# Mutating a nanobody against ribosomal protein uL14

The target is large ribosomal subunit protein uL14 from Geobacillus kaustophilus.

Target sequence: MIQQESRLKVADNSGAREVLVIKVLGGSGRRYANIGDVVVATVKDATPGGVVKKGQVVKAVVVRTKRGVRRPDGSYIRFDENACVIIRDDKSPRGTRIFGPVARELRDKDFMKIISLAPEVI

Starting nanobody, numbered sequentially along its chain: QLQLVESGGGLVQAGGSMRLSCAASGSISGHLMGWHRQAPGKQRELVAAIGVGSTWYDDSVKGRFTISRDNTKNTVYLQMNSLKVEDTAVYYCARFNLEGGRLNYWGQGTQVTVSS

Computed backbone of the complex, before any changes:
């Protein structure tokens, strides 16, 4: 389960490699995040020269989880990692490329730029 | 044994301003610092954070509150403008533990009461 102090892999080319969650957004007392939820995080590891630097506070949307999601048809989608994309307030990615698949649930939560840039939507 | 001491709270009328200070007994340079608040009967929630060259604000305070820091004085500030009754809470300063674990360093808090 993704919560405060969880680590997420960064699935974009923003320069951040890993973030540490400091707050789950989406309501008072919200503890857990899943696909399509937004978190506030700090950058734990970053490549030099990237848009995003180590130690910065960022917003990120969860694009993959090990826990996965249940779909209305009864199927269940899971991933082998917990991953996020660094975003601006308008839900657009701060990077220009998205790495790996993203869950289609992001479309329902209005992350359309991320959906359009992802190499695979599942 | 880092110690954080909040000050500057008190009673203020809605629409007013107040500045909170958080003095640290040790270095805060390079550390993520934050202000949390806890209203009666509610969980403590993060309202502002300041990292290296970056800040974040909860939507309920964005545009009204400003977090800042003076690393040479080991002090973090929260400038609160256009205060609302809903801002009434105990405000806590924290230094986040970025090495892992659940241990954040917390102060004892300072009460802010906004009257209508």
């Amino acid at each position: 389960m993704i919560q405060q102090e969880s680590r997420l892999k960064v699935a974009d080319n923003s320069g951040a490699r890993e973030v540490l969650v400091i707050k789950v957004l989406g309501g008072s007392g919200r503890r857990y995040a899943n696909i399509g939820d937004v978190v506030v995080a700090t950058v734990k590891d970053a490549t030099p020269g990237g848009v995003v630097k180590k130690g910065q506070v960022v917003k990120a949307v969860v694009v993959r989880t090990k826990r996965g999601v249940r779909r209305p048809d009864g199927s269940y989608i899971r991933f082998d990692e917990n991953a996020c994309v660094i975003i601006r307030d308008d839900k657009s990615p701060r990077g220009t490329r998205i790495f790996g698949p993203v869950a289609r649930e992001l479309r329902d939560k209005d992350f359309m730029k991320i959906i359009s840039l992802a190499p695979e939507v599942i | 044994q880092l110690q954080l001491v909040e000050s500057g709270g008190g009673l203020v009328q809605a629409g007013g301003s107040m500045r909170l200070s958080c003095a640290a007994s040790g270095s805060i340079s390079g550390h993520l610092m934050g202000w949390h608040r806890q209203a009666p009967g509610k969980q403590r929630e993060l309202v502002a954070a300041i990292g290296v060259g970056s800040t974040w604000y909860d939507d309920s305070v964005k545009g009204r509150f400003t977090i800042s820091r003076d690393n040479t004085k080991n002090t973090v500030y929260l400038q609160m403008n256009s205060l609302k009754v809903e801002d009434t809470a105990v405000y806590y300063c924290a230094r986040f533990n970025l090495e892992g674990g659940r241990l954040n360093y917390w102060g004892q808090g300072t009460q802010v009461t906004v009257s209508s």

Every structure and every effect on binding described here comes from computation, not from measurement.

1. What happens when the binder's CDR3 loop takes E99H and R102Y together? Predicted affinity is about the same, so the starting design remains the incumbent. H99, like the glutamate before it, only grazes the target. Y102 keeps the arginine's packing and backbone hydrogen bond with target E5, adds packing and a hydrogen bond with target Q4, and removes a positive charge near target R31. Binder L98, however, leaves target T42, so gains and losses may cancel.

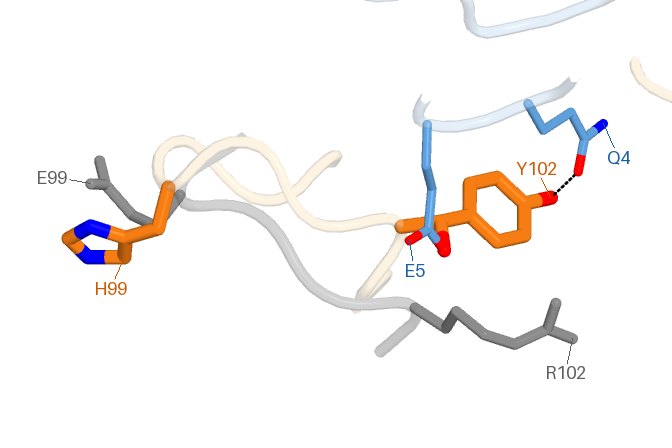
R102Y and E99H are shown near target Q4 and E5, with old side chains in gray, new ones in orange and target residues in blue. Only one of the repeated predictions is pictured each time, with dashes for its possible hydrogen bonds; the discussion ignores those that don't recur across predictions.

2. How does L98M, also in CDR3, fare? It ranks about level with the incumbent and is not kept. Methionine packs against target T42 and makes a backbone hydrogen bond to target K44, just as leucine does. Nearby, target E5 gains a backbone hydrogen bond from binder G101 and loses packing with binder R102. The two nonpolar side chains appear to do the same job.

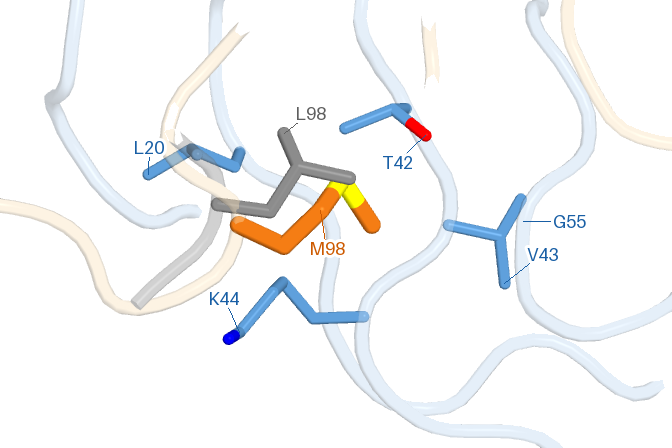
L98M is shown with target L20, T42, V43, K44 and G55.

3. What does L32I do in CDR1? Predicted affinity is slightly higher, and this design becomes the incumbent. Leucine lies against target I22, T42 and V57. Isoleucine, which branches closer to the backbone, keeps T42 and V57 but trades I22 for G55, while binder W56 loses touch with target V57. This reshuffling does not clearly explain the small gain.

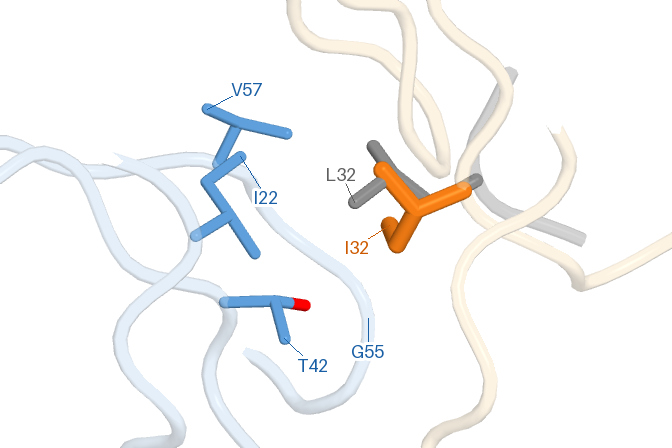
L32I is shown among target I22, T42, G55 and V57.

4. With I32 in place, what comes of G100T in CDR3? The design ranks far higher and takes over as the incumbent. Position 100 itself contributes little contact: glycine brushes target E5 and R7, and threonine only R7. Elsewhere, binder R102 forms a salt bridge with target E5, binder F96 meets target T42, and binder S54 meets target V57, although binder L46 leaves target I22. Threonine allows fewer backbone shapes than glycine, so it may act indirectly, settling the loop where its neighbours fit better.

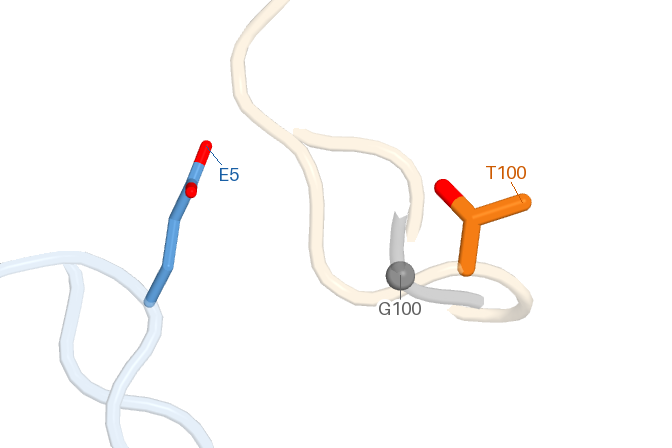
G100T is shown beside target E5.

5. How does the design respond to W56F in CDR2? Predicted affinity is lower, and tryptophan stays. Its double ring covers target K23, L25, V40 and K59, a patch of nonpolar side chains and long lysine stems. The smaller phenylalanine misses K59 in this model. Binder K62 also ends up near that like-charged lysine, and binder R102 loses its salt bridge with target E5. The broader ring probably seats the binder better on this patch.

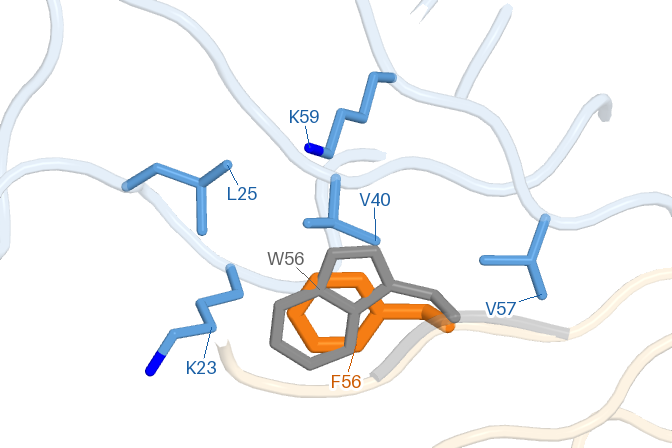
W56F is shown against target K23, L25, V40, V57 and K59.

6. What if I32N puts a polar side chain in CDR1? The result probably ranks lower, and the incumbent stands. Asparagine replaces packing against target T42 and V57 with hydrogen bonds to T42 and the backbone of target G55. Binder E99 gains a backbone hydrogen bond to target R7, but the contacts that binder S54, F96 and R102 gained in round 4 disappear. An amide must shed water to enter an interface, and its new bonds may not repay that cost and the lost packing.

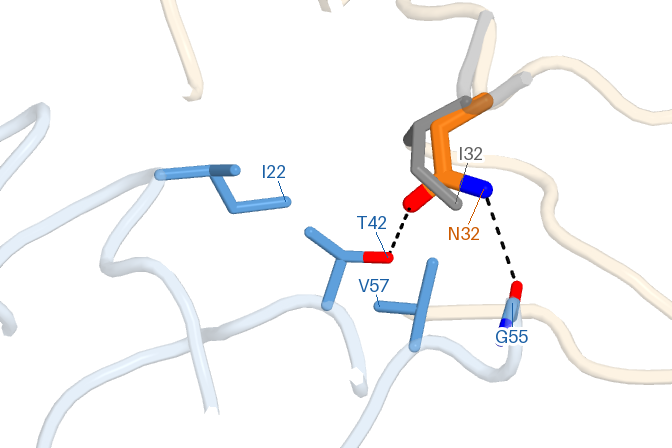
I32N is shown with target I22, T42, G55 and V57.

7. Where does pairing G53D with W56F in CDR2 leave the design? Predicted affinity is probably lower, so neither mutation is carried forward. Binder G53 hardly reaches target Q56, whereas aspartate forms a salt bridge with target K53, and binder V52 adds a backbone hydrogen bond to Q56. This time F56 touches the same target residues as tryptophan. Still, binder K62 again approaches target K59, and binder F96 leaves target T42. Round 5 makes W56F a plausible cause, but the effect of G53D alone is unknown.

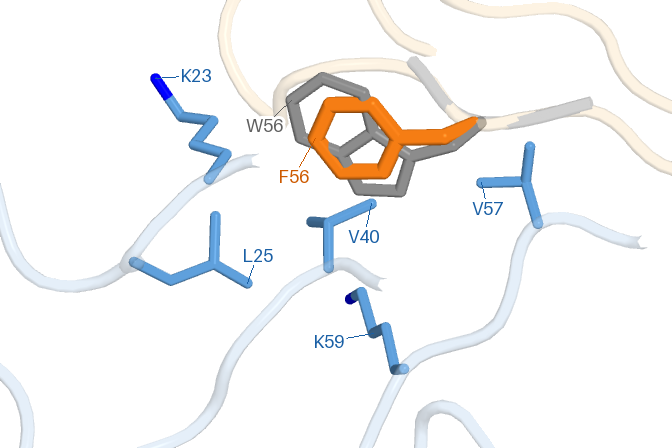
The W56F mutation of this pair is shown with target K23, L25, V40, V57 and K59.

8. What is the effect of R102N in CDR3? It ranks lower, and arginine is retained. The long, positive side chain forms a salt bridge with target E5, which the short, neutral asparagine scarcely reaches. Binder L103 picks up packing against E5, but binder K62 loses its salt bridge with target D89, and binder S54 and F96 lose some packing. Reach and charge may both matter. The tyrosine tolerated in round 1 is also large, though it came with E99H and before the E5 salt bridge had formed.

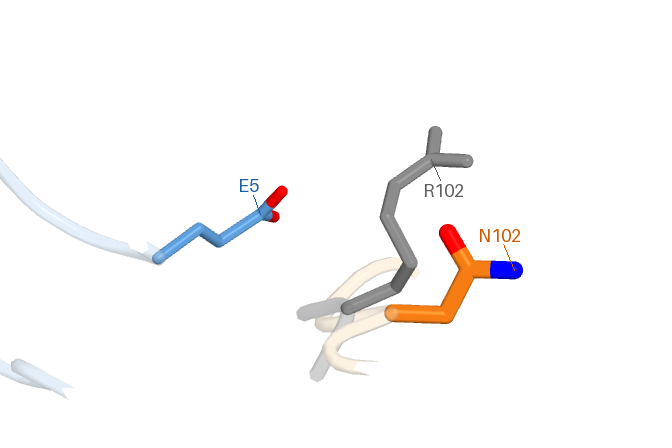
R102N is shown next to target E5.

9. One position along, how does L103Y compare? Predicted affinity is lower, leaving the incumbent in place. Leucine makes a backbone hydrogen bond to target E5, while tyrosine loses that bond and rests against target I22. Since a backbone contact changes, the bulky ring may be displacing this end of CDR3 in a way that its new packing does not make up for.

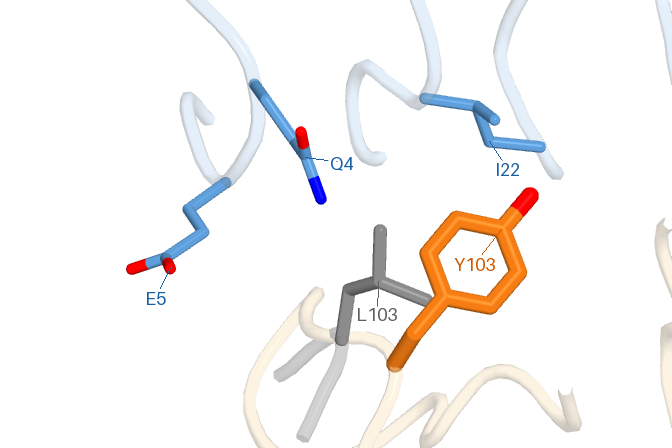
L103Y is shown with target Q4, E5 and I22.

10. What follows from S54V in CDR2? The design ranks far lower and is dropped. Serine packs against target Q56 and V57 and hydrogen bonds to the backbone of V57. The valine variant cannot be placed reliably on the target, so its contacts are unknown. A reasonable inference is that this target strand needs a small polar partner, and valine both lacks the hydroxyl and takes more room.

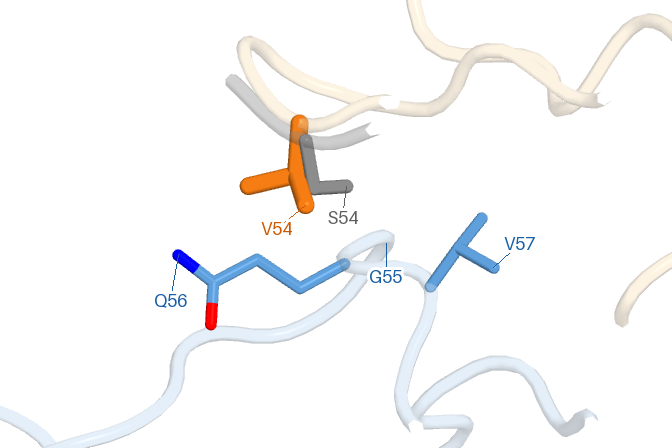
S54V is shown alongside target G55, Q56 and V57.

11. What does G101V do to CDR3? Predicted affinity is far lower, so glycine stays. G101 makes only glancing contact with target E5 and L20, and the variant yields no trustworthy bound arrangement to compare with it. Glycine can adopt backbone angles and fit spaces that branched valine cannot, and either could matter here. A residue with little contact is not necessarily free to change.

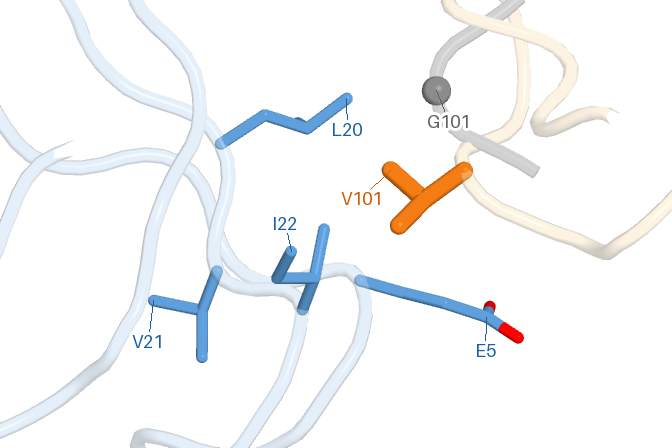
G101V is shown near target E5, L20, V21 and I22.

12. How do I32F in CDR1 and W56T in CDR2 fare together? They rank far lower, and both are discarded. In the incumbent, I32 sits against target T42 and V57, and W56 spans target K23, L25, V40 and K59. The variant's placement is too uncertain to assign contacts. Phenylalanine may crowd the first site and threonine may leave the second uncovered, but this round cannot separate the two effects.

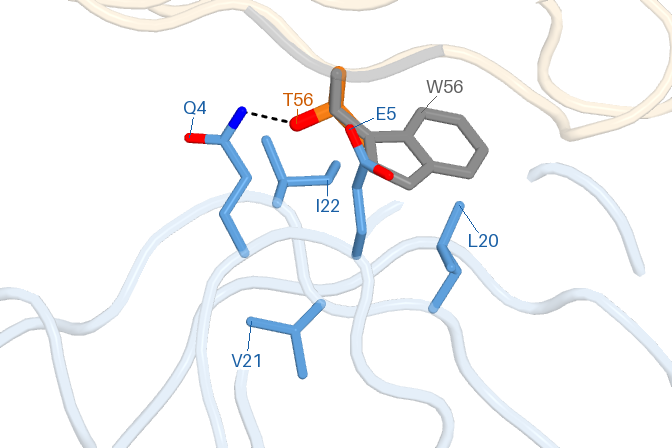
W56T is shown with the old binder laid onto the new pose, together with target Q4, E5, L20, V21 and I22.

13. What about G101M, which puts an unbranched side chain in CDR3? Predicted affinity is far lower, and the incumbent is unchanged. Methionine packs against target E5 and L20, which glycine only skims, and binder L98 also gains packing with L20. These added contacts do not explain the drop. With round 11, the result suggests that the loop depends on glycine's backbone freedom or small size.

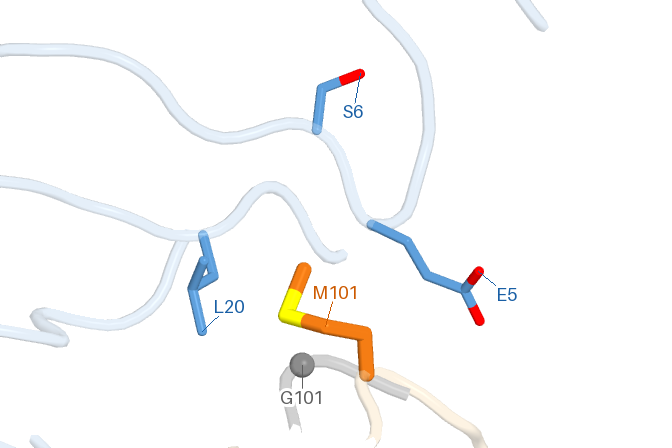
G101M is shown with target E5, S6 and L20.

14. What results from combining I32L in CDR1 with L103P in CDR3? The design ranks higher and becomes the incumbent. The restored L32 packs against target I22 and V57 instead of T42 and V57. P103 gives up the backbone hydrogen bond to target E5 and only brushes target Q4. Binder W56 regains target V57, and binder E99 adds a backbone hydrogen bond to target R7. Against that, binder S54 and F96 lose some packing, and binder K62 nears target K59. Proline may stiffen CDR3 in a useful shape, but neither mutation is tested alone on this incumbent, so the gain belongs to the pair.

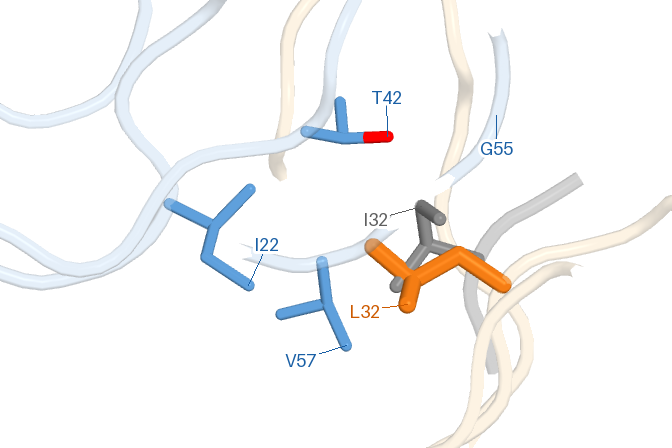
I32L is shown among target I22, T42, G55 and V57.

The best design is the one from round 14. It differs from the start by G100T and L103P, with position 32 back at leucine. Its predicted affinity is far higher than the starting design's, and its interface is modelled with confidence.

Final sequence: QLQLVESGGGLVQAGGSMRLSCAASGSISGHLMGWHRQAPGKQRELVAAIGVGSTWYDDSVKGRFTISRDNTKNTVYLQMNSLKVEDTAVYYCARFNLETGRPNYWGQGTQVTVSS

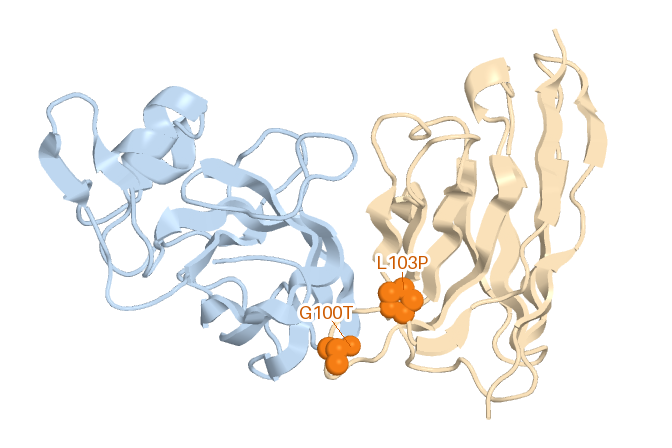
The whole final complex is shown with the target in pale blue, the binder in pale orange and the side chains that differ from the start as orange spheres.

For this target, the predictions favor nonpolar cover across its strands. That means an aliphatic side chain at binder position 32, against target V57 and its neighbours, and a broad tryptophan at 56, over target K23, L25, V40, V57 and K59. Beside them, they favor the binder's small, polar S54, hydrogen bonded to the backbone of target V57. Binder L46, V52, K62 and F96 also make contacts, though none of them is mutated in any round.

At target Q4, E5 and R7, the predictions favor a CDR3 with complementary charges, binder R102 pairing with E5 and binder E99 with R7. Loop shape appears to count too, with threonine at 100, glycine at 101 and, alongside L32, proline at 103. They disfavor shrinking binder W56, placing valine at 54, adding bulk at 101, and using asparagine at 102, tyrosine at 103 or, probably, asparagine at 32, even where the change creates a new contact.